The target is a UspA domain-containing protein from Nitrososphaerota.

Target sequence: MLAVEQEKGLKTASSRKILVYVDGNGKDVKALEAAAKMAIEEGAELVVMTVLKKVNRVPYEFIKFVNSERFTDPPHYLYYQYLGRAVLEPYVEMLRTMGVPYELQIEFGDKKERIEAVAKTIKPYKVVMSVNGGIRRQFFGLPLFRAEEGLRLDCPITLIP

Starting binder: MDFSKQSFAEAAALAEFVFHAISIQFGDDEELMEELWERVKASLKKDGFDLSQFSFEDEKRLQ

Folding the sequences together gives this model.
């Protein structure tokens, strides 16, 4: 009777990651839901990413306010965190209801560059985004069907209608 | 009362900044802008920054 007892160490906490990109405008809820279901079914962690437009000027009064010892973070970082969390709030509520493990990645700047940079860092095995996402075929895409020109990733991209 | 850690001028500047930031991101979707406005105000209030006296319509009018 050599029933091999599985050691707890054989089930390490390391998990694969699915990166889902959302614009945060409500038109990509189906993409988030699909990514969350994949994460649950495949035992993966979900990384929910959005990219905010860069703000070149932070008002002096906001900088002064942040520096008044209420915050430890730089003023530009706090701006993106407050706005990004507000954008993602309904999506997080959905993920909590579904019970999927997740983390947020709030980026700013160029959407394509930030998606590629985050993917190189977190090394997801899959990227999910809506076909309604802002980088697809809006008129940039001649040729539109050369998806490689949109994103240069080391993993598949799944588009959700 | 010192639990108000903001002067009116600082609060007004923060309100203007929040509105500006939202309009940069979503200026073509006024319903989304107002939803985000309320969410950011709520989040800031949790961190001790009360902007409840500033409405979305008033800030929009100032632009």
């Amino acid at each position: 009777m050599l029933a091999v007892e599985q050691e707890k160490g054989l089930k390490t906490a390391s998990s694969r990651k699915i990166l889902v990109y959302v614009d945060g405008n409500g038109k990509d809820v189906k993409a988030l839901e699909a990514a969350a279901k994949m994460a649950i079914e495949e035992g993966a962690e979900l990384v929910v990413m959005t990219v905010l437009k860069k703000v070149n000027r932070v008002p002096y009064e906001f900088i002064k306010f942040v520096n008044s010892e209420r915050f430890t973070d730089p003023p530009h970082y706090l701006y993106y965190q407050y706005l990004g969390r507000a954008v993602l709030e309904p999506y997080v509520e959905m993920l909590r209801t579904m019970g999927v493990p997740y983390e947020l990645q709030i980026e700013f700047g160029d959407k394509k560059e930030r998606i590629e940079a985050v993917a190189k860092t977190i090394k997801p095995y899959k990227v999910v985004m809506s076909v309604n996402g802002g980088i697809r075929r809006q008129f940039f895409g001649l040729p539109l069907f050369r998806a490689e020109e949109g994103l240069r990733l080391d993993c598949p991209i799944t588009l959700i209608p | 009362m010192d639990f108000s850690k903001q002067s009116f001028a600082e609060a007004a500047a923060l309100a203007e900044f929040v509105f500006h930031a939202i309009s940069i991101q979503f200026g073509d979707d006024e319903e989304l802008m107002e939803e985000l406005w309320e969410r950011v105000k709520a989040s800031l209030k949790k961190d001790g920054f009360d902007l409840s006296q500033f409405s979305f319509e008033d800030e929009k009018r100032l632009q």

All structures and binding outcomes here were computed, with designs judged by their predicted interfaces rather than by experiment.

The first step made Q25I/L44T in the starting binder, the initial template. Binder Gln25 lay against target Leu52, Lys53 and Leu83 and hydrogen-bonded to the Lys53 backbone, while Leu44 touched target Tyr82. Predicted binding was much weaker, and no reliable complex emerged. Isoleucine's side chain cannot hydrogen-bond and threonine offers less nonpolar surface, so either edit could have contributed.

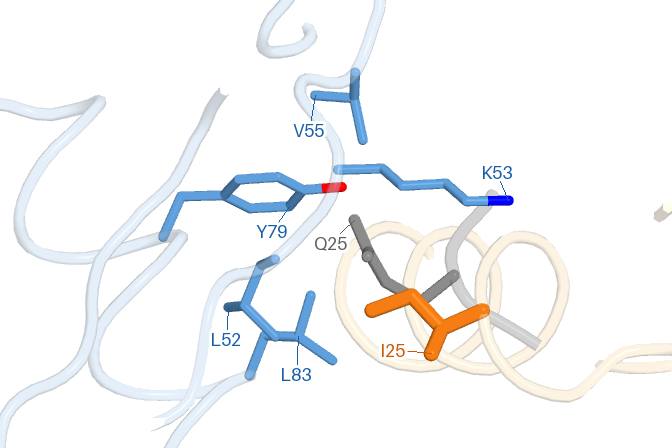
Q25I near target Leu52, Lys53 and Leu83, with the old side chain gray, the new one orange and target residues blue. Dashes in these pictures mark polar contacts in a single prediction; the text goes by what most predictions agree on, which may be fewer bonds.

Q25N/D58E revisited Gln25 and its bond to target Lys53, and changed Asp58, which had no lasting target contact. Predicted binding was stronger, and this became the template. Binder Asn25 kept the backbone bond and the packing on Leu52 and Lys53. A shorter amide may hold that bond with less flexibility, although its effect was not isolated.

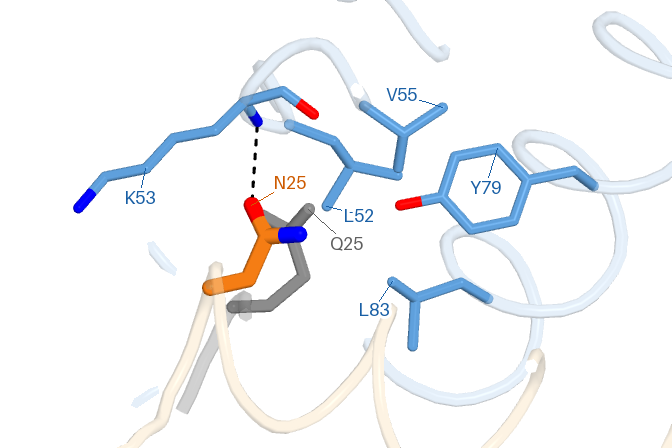
Q25N beside target Leu52, Lys53 and Leu83.

In L36V/F49W, the original leucine rested on target Ala86 and Val87, and the loop phenylalanine on target Phe65 and Phe71. The pair weakened predicted binding considerably. Val36 reached only Val87, Trp49 only Phe65, and binder Arg39 lost its salt bridge to target Glu89. Valine was probably too short, or tryptophan too bulky.

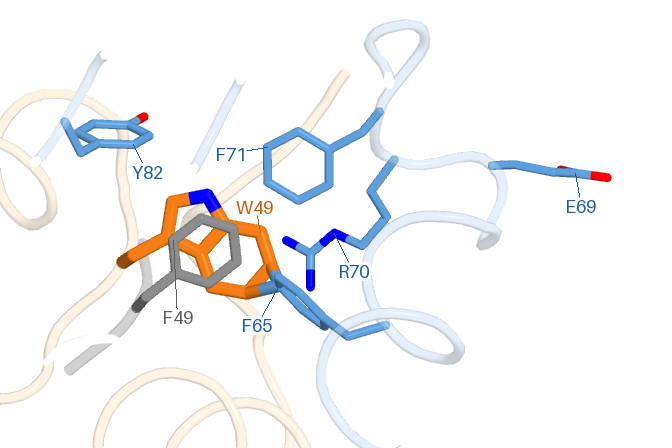
F49W with target Phe65, Arg70 and Phe71.

Next came E10N/L14F/I22L/L32F. Glu10 formed a salt bridge with target Lys64, Leu14 touched Phe62, Ile22 grazed Leu83, and Leu32 met the target's Asn25. Predicted binding was weaker. Asn10 now lay on target Phe65, while the other three kept their partners and Phe32 added Gly24. The extra packing perhaps failed to repay the lost charge pair.

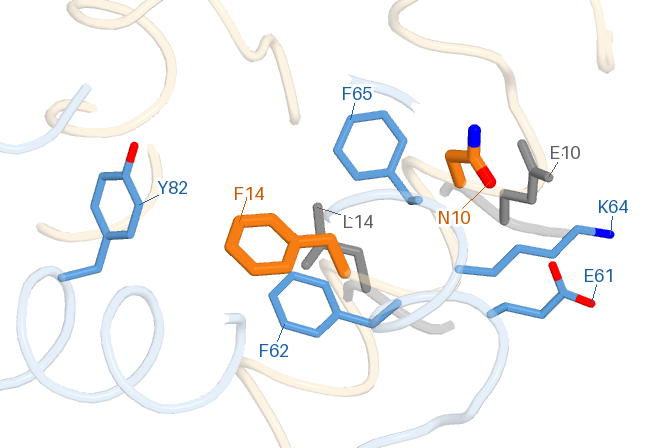
E10N/L14F near target Phe62, Lys64 and Phe65.

Q6L/L36A/R39N/D47R altered Gln6, by then without a steady partner, and three residues of the second helix. Leu36 covered target Ala86 and Val87; Arg39 bonded to the Ala86 backbone, paired with Glu89 and touched Pro90; Asp47 hydrogen-bonded to Tyr82. Predicted binding fell sharply, leaving no dependable pose. The helix had probably lost too many anchors at once.

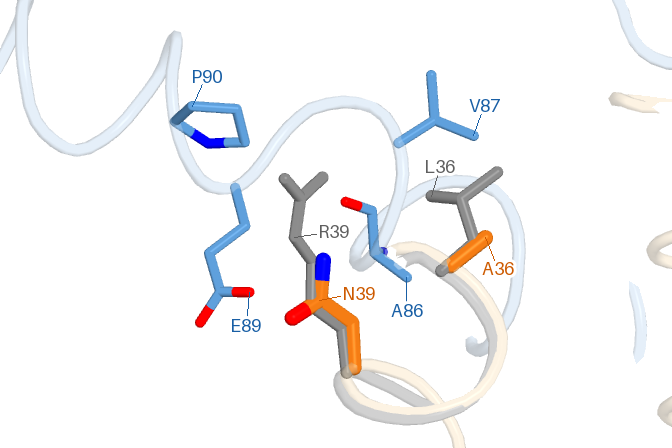
R39N/L36A laid onto the earlier pose, with target Ala86, Val87, Glu89 and Pro90.

R39Y/S43W replaced the same arginine and a serine that touched target Tyr82. The result was far weaker predicted binding. Tyr39 lay on target Ala86 and Glu89, and Trp43 on Tyr82 and Arg85, but the backbone bond and salt bridge were gone. Aromatic bulk apparently could not substitute for these polar interactions.

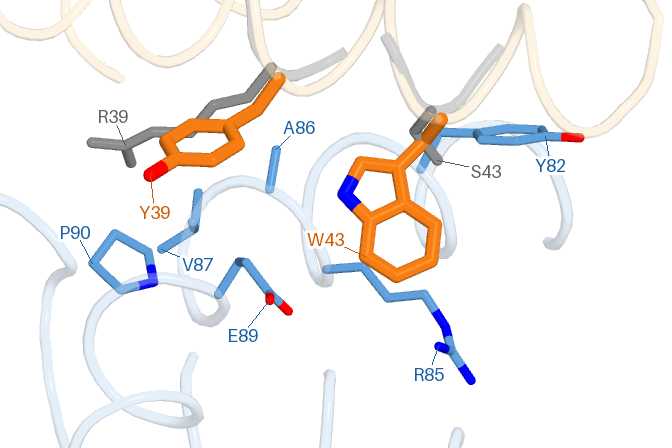
R39Y/S43W near target Tyr82, Arg85, Ala86 and Glu89.

The following step was E16R/F17G/I24V/E35K. Phe17 packed against target Val58, Pro59, Phe62 and Tyr79, Ile24 brushed Lys53 and Val55, and neither glutamate had a steady partner. Predicted binding strengthened, and all four edits entered the template. Gly17 scarcely reached the target, but Val24 settled on Lys53 and Val55. Binder His20 gained target Pro59, Leu14 gained Phe65, and Glu10 paired with Arg70. Smaller side chains may have let the first helix seat better, though no single edit can be credited.

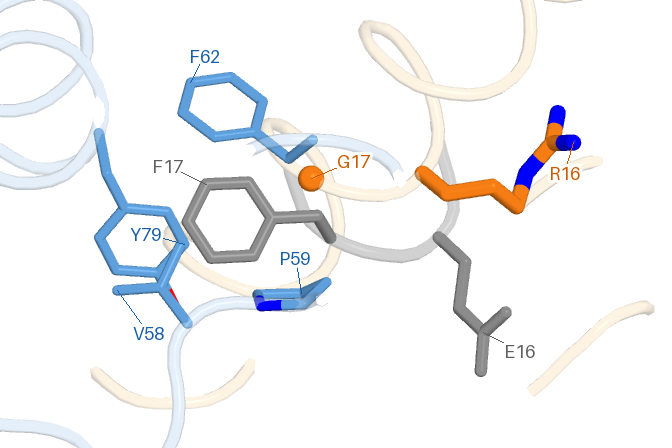
F17G/E16R with target Val58, Pro59, Phe62 and Tyr79.

F3Y/D47P changed Phe3, which had no regular contact, and Asp47, the hydrogen-bond partner of target Tyr82. Binding was predicted to be much weaker. Tyr3 found target Arg70, but Pro47 made no steady contact and binder Ser43 also left Tyr82. Proline removed the bonding group and may have distorted the helix.

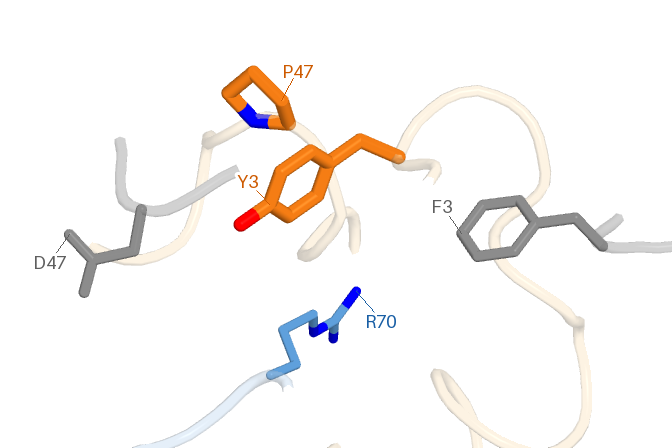
D47P/F3Y with target Arg70, the old binder laid onto the new pose.

L36E/R39E replaced two residues spanning target Ala86, Val87, Glu89 and Pro90; in this template Arg39 retained its backbone bond but not its salt bridge. Predicted binding dropped steeply, without a convincing complex. A carboxylate suits nonpolar Ala86 and Val87 poorly, and Glu39 would probably repel Glu89.

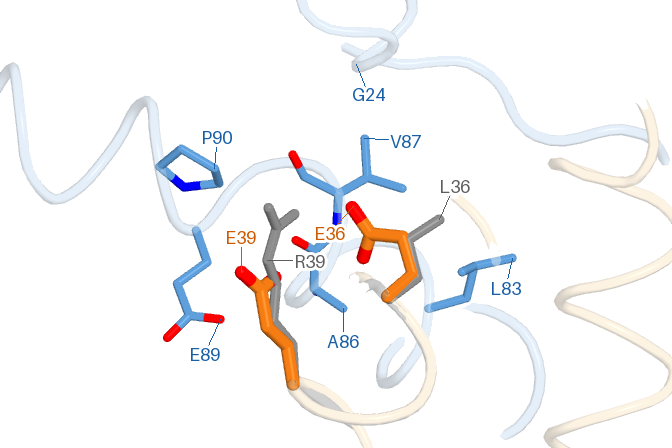
R39E/L36E laid onto the earlier pose, near target Ala86, Val87 and Glu89.

A21N/N25D/R39E/F49Q ranged across the interface. Ala21 touched target Tyr79 and bonded to it through the backbone, binder Asn25 and Arg39 bonded to the Lys53 and Ala86 backbones, and Phe49 met Phe65, Arg70 and Phe71. Predicted binding was far weaker, and the pose uncertain. Aspartate and glutamate lack side-chain hydrogen-bond donors, and glutamine lacks the ring, offering several plausible causes.

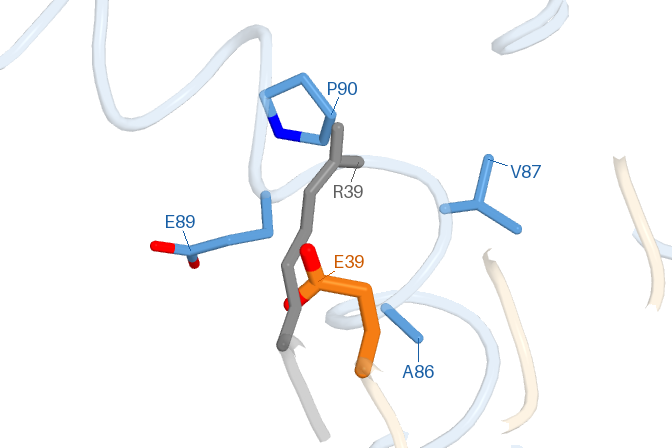
R39E beside target Ala86, Glu89 and Pro90.

In V24A/N25I/L32D/F49S, the first two positions adjoined target Lys53, Leu32 touched the target's Asn25, and Phe49 lay on Phe65 and Phe71. This set greatly weakened predicted binding and gave no trustworthy pose. Isoleucine again removed the amide, while the other edits stripped nonpolar surface that probably aided packing.

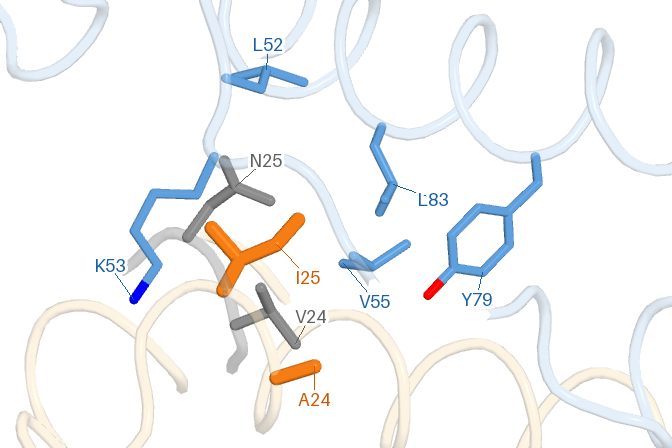
N25I/V24A near target Leu52, Lys53 and Val55.

L14I/H20R/F26L/F49Y followed. Leu14 contacted target Phe62 and Phe65, His20 touched Pro59 and hydrogen-bonded to Tyr79, Phe26 covered Leu83 and Val87, and Phe49 met Phe65, Arg70 and Phe71. Much weaker binding was predicted. Ile14 exchanged Phe65 for Glu61, Arg20 lost steady contact, Leu26 merely grazed Gly24, and Tyr49 kept only Phe65. Binder Ala21 also lost its Tyr79 bond. Side-chain shape evidently mattered as well as chemical class.

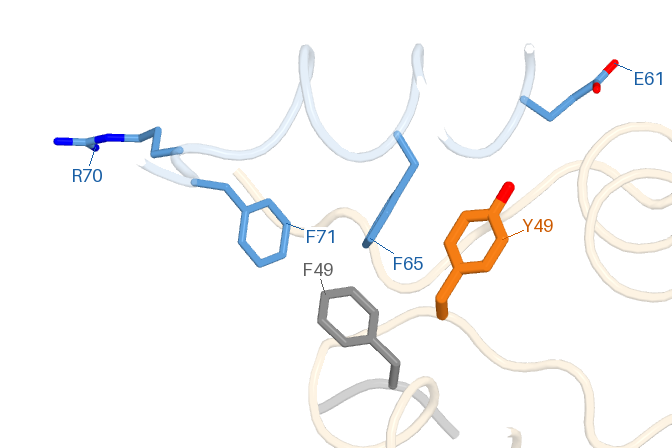
F49Y with target Phe65, Arg70 and Phe71.

L14A/H20Q/V24E/R39A changed the partners of target Phe62, Tyr79, Val55 and Ala86, respectively. Predicted binding declined heavily, and the binder could not be placed reliably. The alanines likely sacrificed packing and the Ala86 bond, while Glu24 brought charge to a site valine had filled.

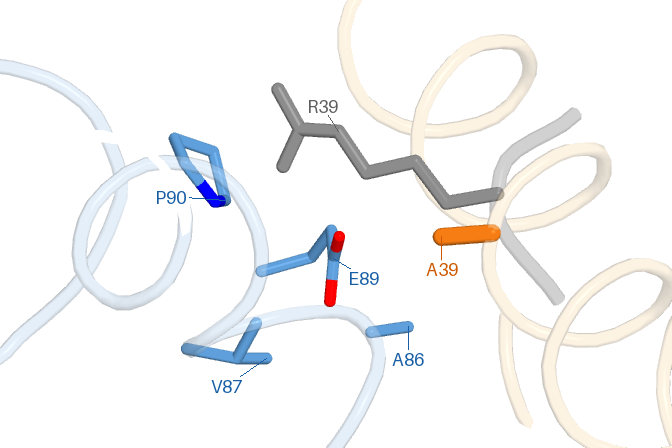
R39A near target Ala86, Glu89 and Pro90.

H20M/N25F/L32F/L36K replaced the hydrogen-bond partners of target Tyr79 and Lys53, and the leucines on target Asn25 and Ala86/Val87. Predicted binding was much weaker, with no credible pose. Nonpolar side chains took over two polar sites and a charged one took a nonpolar site, probably mismatching both kinds of surface.

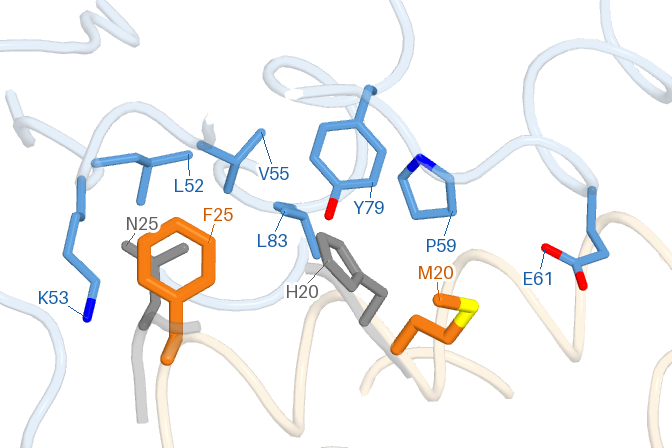
N25F/H20M near target Lys53, Pro59 and Tyr79.

I22L/L36W altered Ile22, only lightly touching target Leu83, and Leu36, on Ala86 and Val87. A large loss of predicted binding followed, and the pose became unreliable. Leu22 had earlier been compatible with a defined complex, so crowding by tryptophan was the likelier cause.

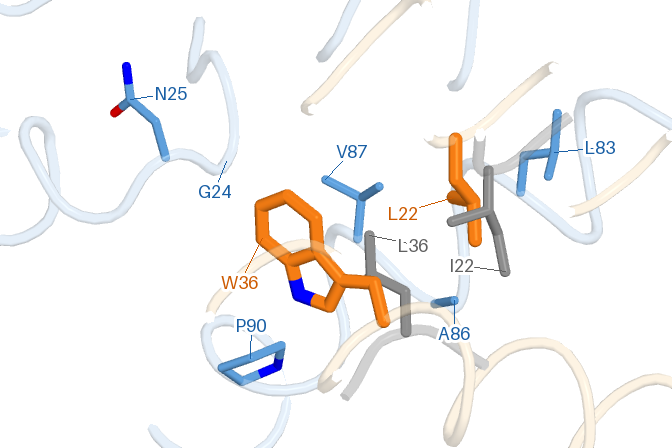
L36W/I22L with target Leu83, Ala86 and Val87.

D2S/F8Y/S23A/E59M changed four residues that had no consistent target contact. Predicted binding was stronger, making this the new template. None of the replacements gained steady contact, and binder Glu10 exchanged its Arg70 salt bridge for proximity to the like-charged target Glu69. The contacts did not explain the gain.

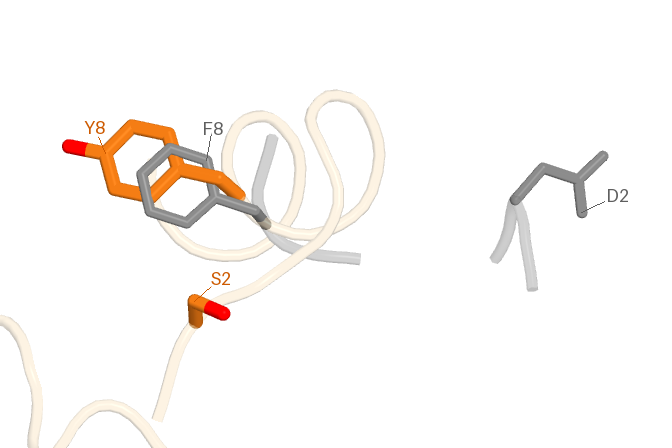
D2S/F8Y with the old binder laid onto the new pose and no target residue close enough to draw.

In G17Y/N25Q/R39K/F49Y, Gly17 skimmed target Pro59, Phe62 and Tyr79, binder Asn25 and Arg39 held their bonds to Lys53 and Ala86, and Phe49 touched Phe65 and Phe71. Predicted binding weakened markedly. Tyr17 restored broad packing and Gln25 kept its bond, but binder His20 lost its bond to Tyr79. Lys39 formed a salt bridge with Glu89 without bonding to Ala86, and Tyr49 retained only Phe71. The added contacts apparently did not offset these losses.

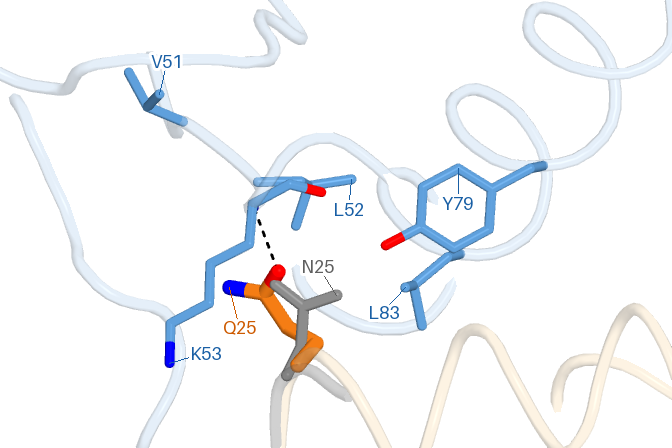
N25Q beside target Leu52, Lys53 and Leu83.

The best design carried D2S/F8Y/E16R/F17G/S23A/I24V/Q25N/E35K/D58E/E59M. It formed a confidently modelled interface, with predicted binding far stronger than at the start.

Final binder: MSFSKQSYAEAAALARGVFHAIAVNFGDDEELMEKLWERVKASLKKDGFDLSQFSFEEMKRLQ

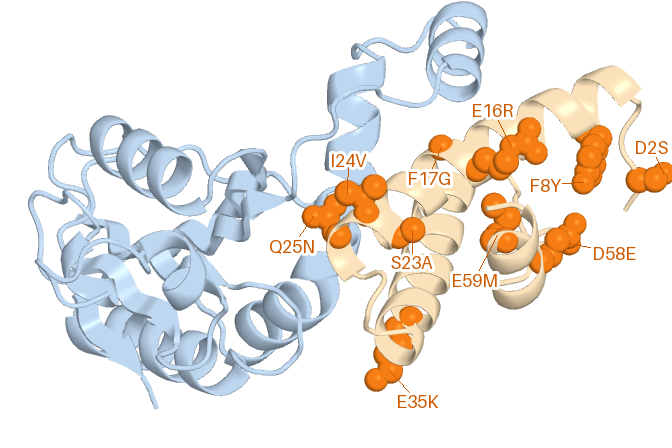
The final complex, with the target pale blue, the binder pale orange and side chains differing from the start as orange spheres.

For this target, the predictions favored closely fitted nonpolar side chains: binder Leu14 on target Phe62 and Phe65, Phe49 on Phe65 and Phe71, Phe26 on Leu83 and Val87, and Leu36 on Ala86 and Val87. Hydrogen bonds complemented them, from a short amide at binder position 25 to the Lys53 backbone, His20 to Tyr79, Arg39 to the Ala86 backbone and Asp47 to Tyr82. Small residues at binder positions 17, 21 and 24 accompanied the best fit along target Tyr79 and Val55.

The predictions disfavored resizing or charging Leu36, replacing Arg39 or Phe49 even with close relatives, removing the amide at position 25, and placing proline at 47. Because edits always came in groups, these preferences remain inferences, but preserving the hydrogen bonds and packing generally fared better than adding bulk.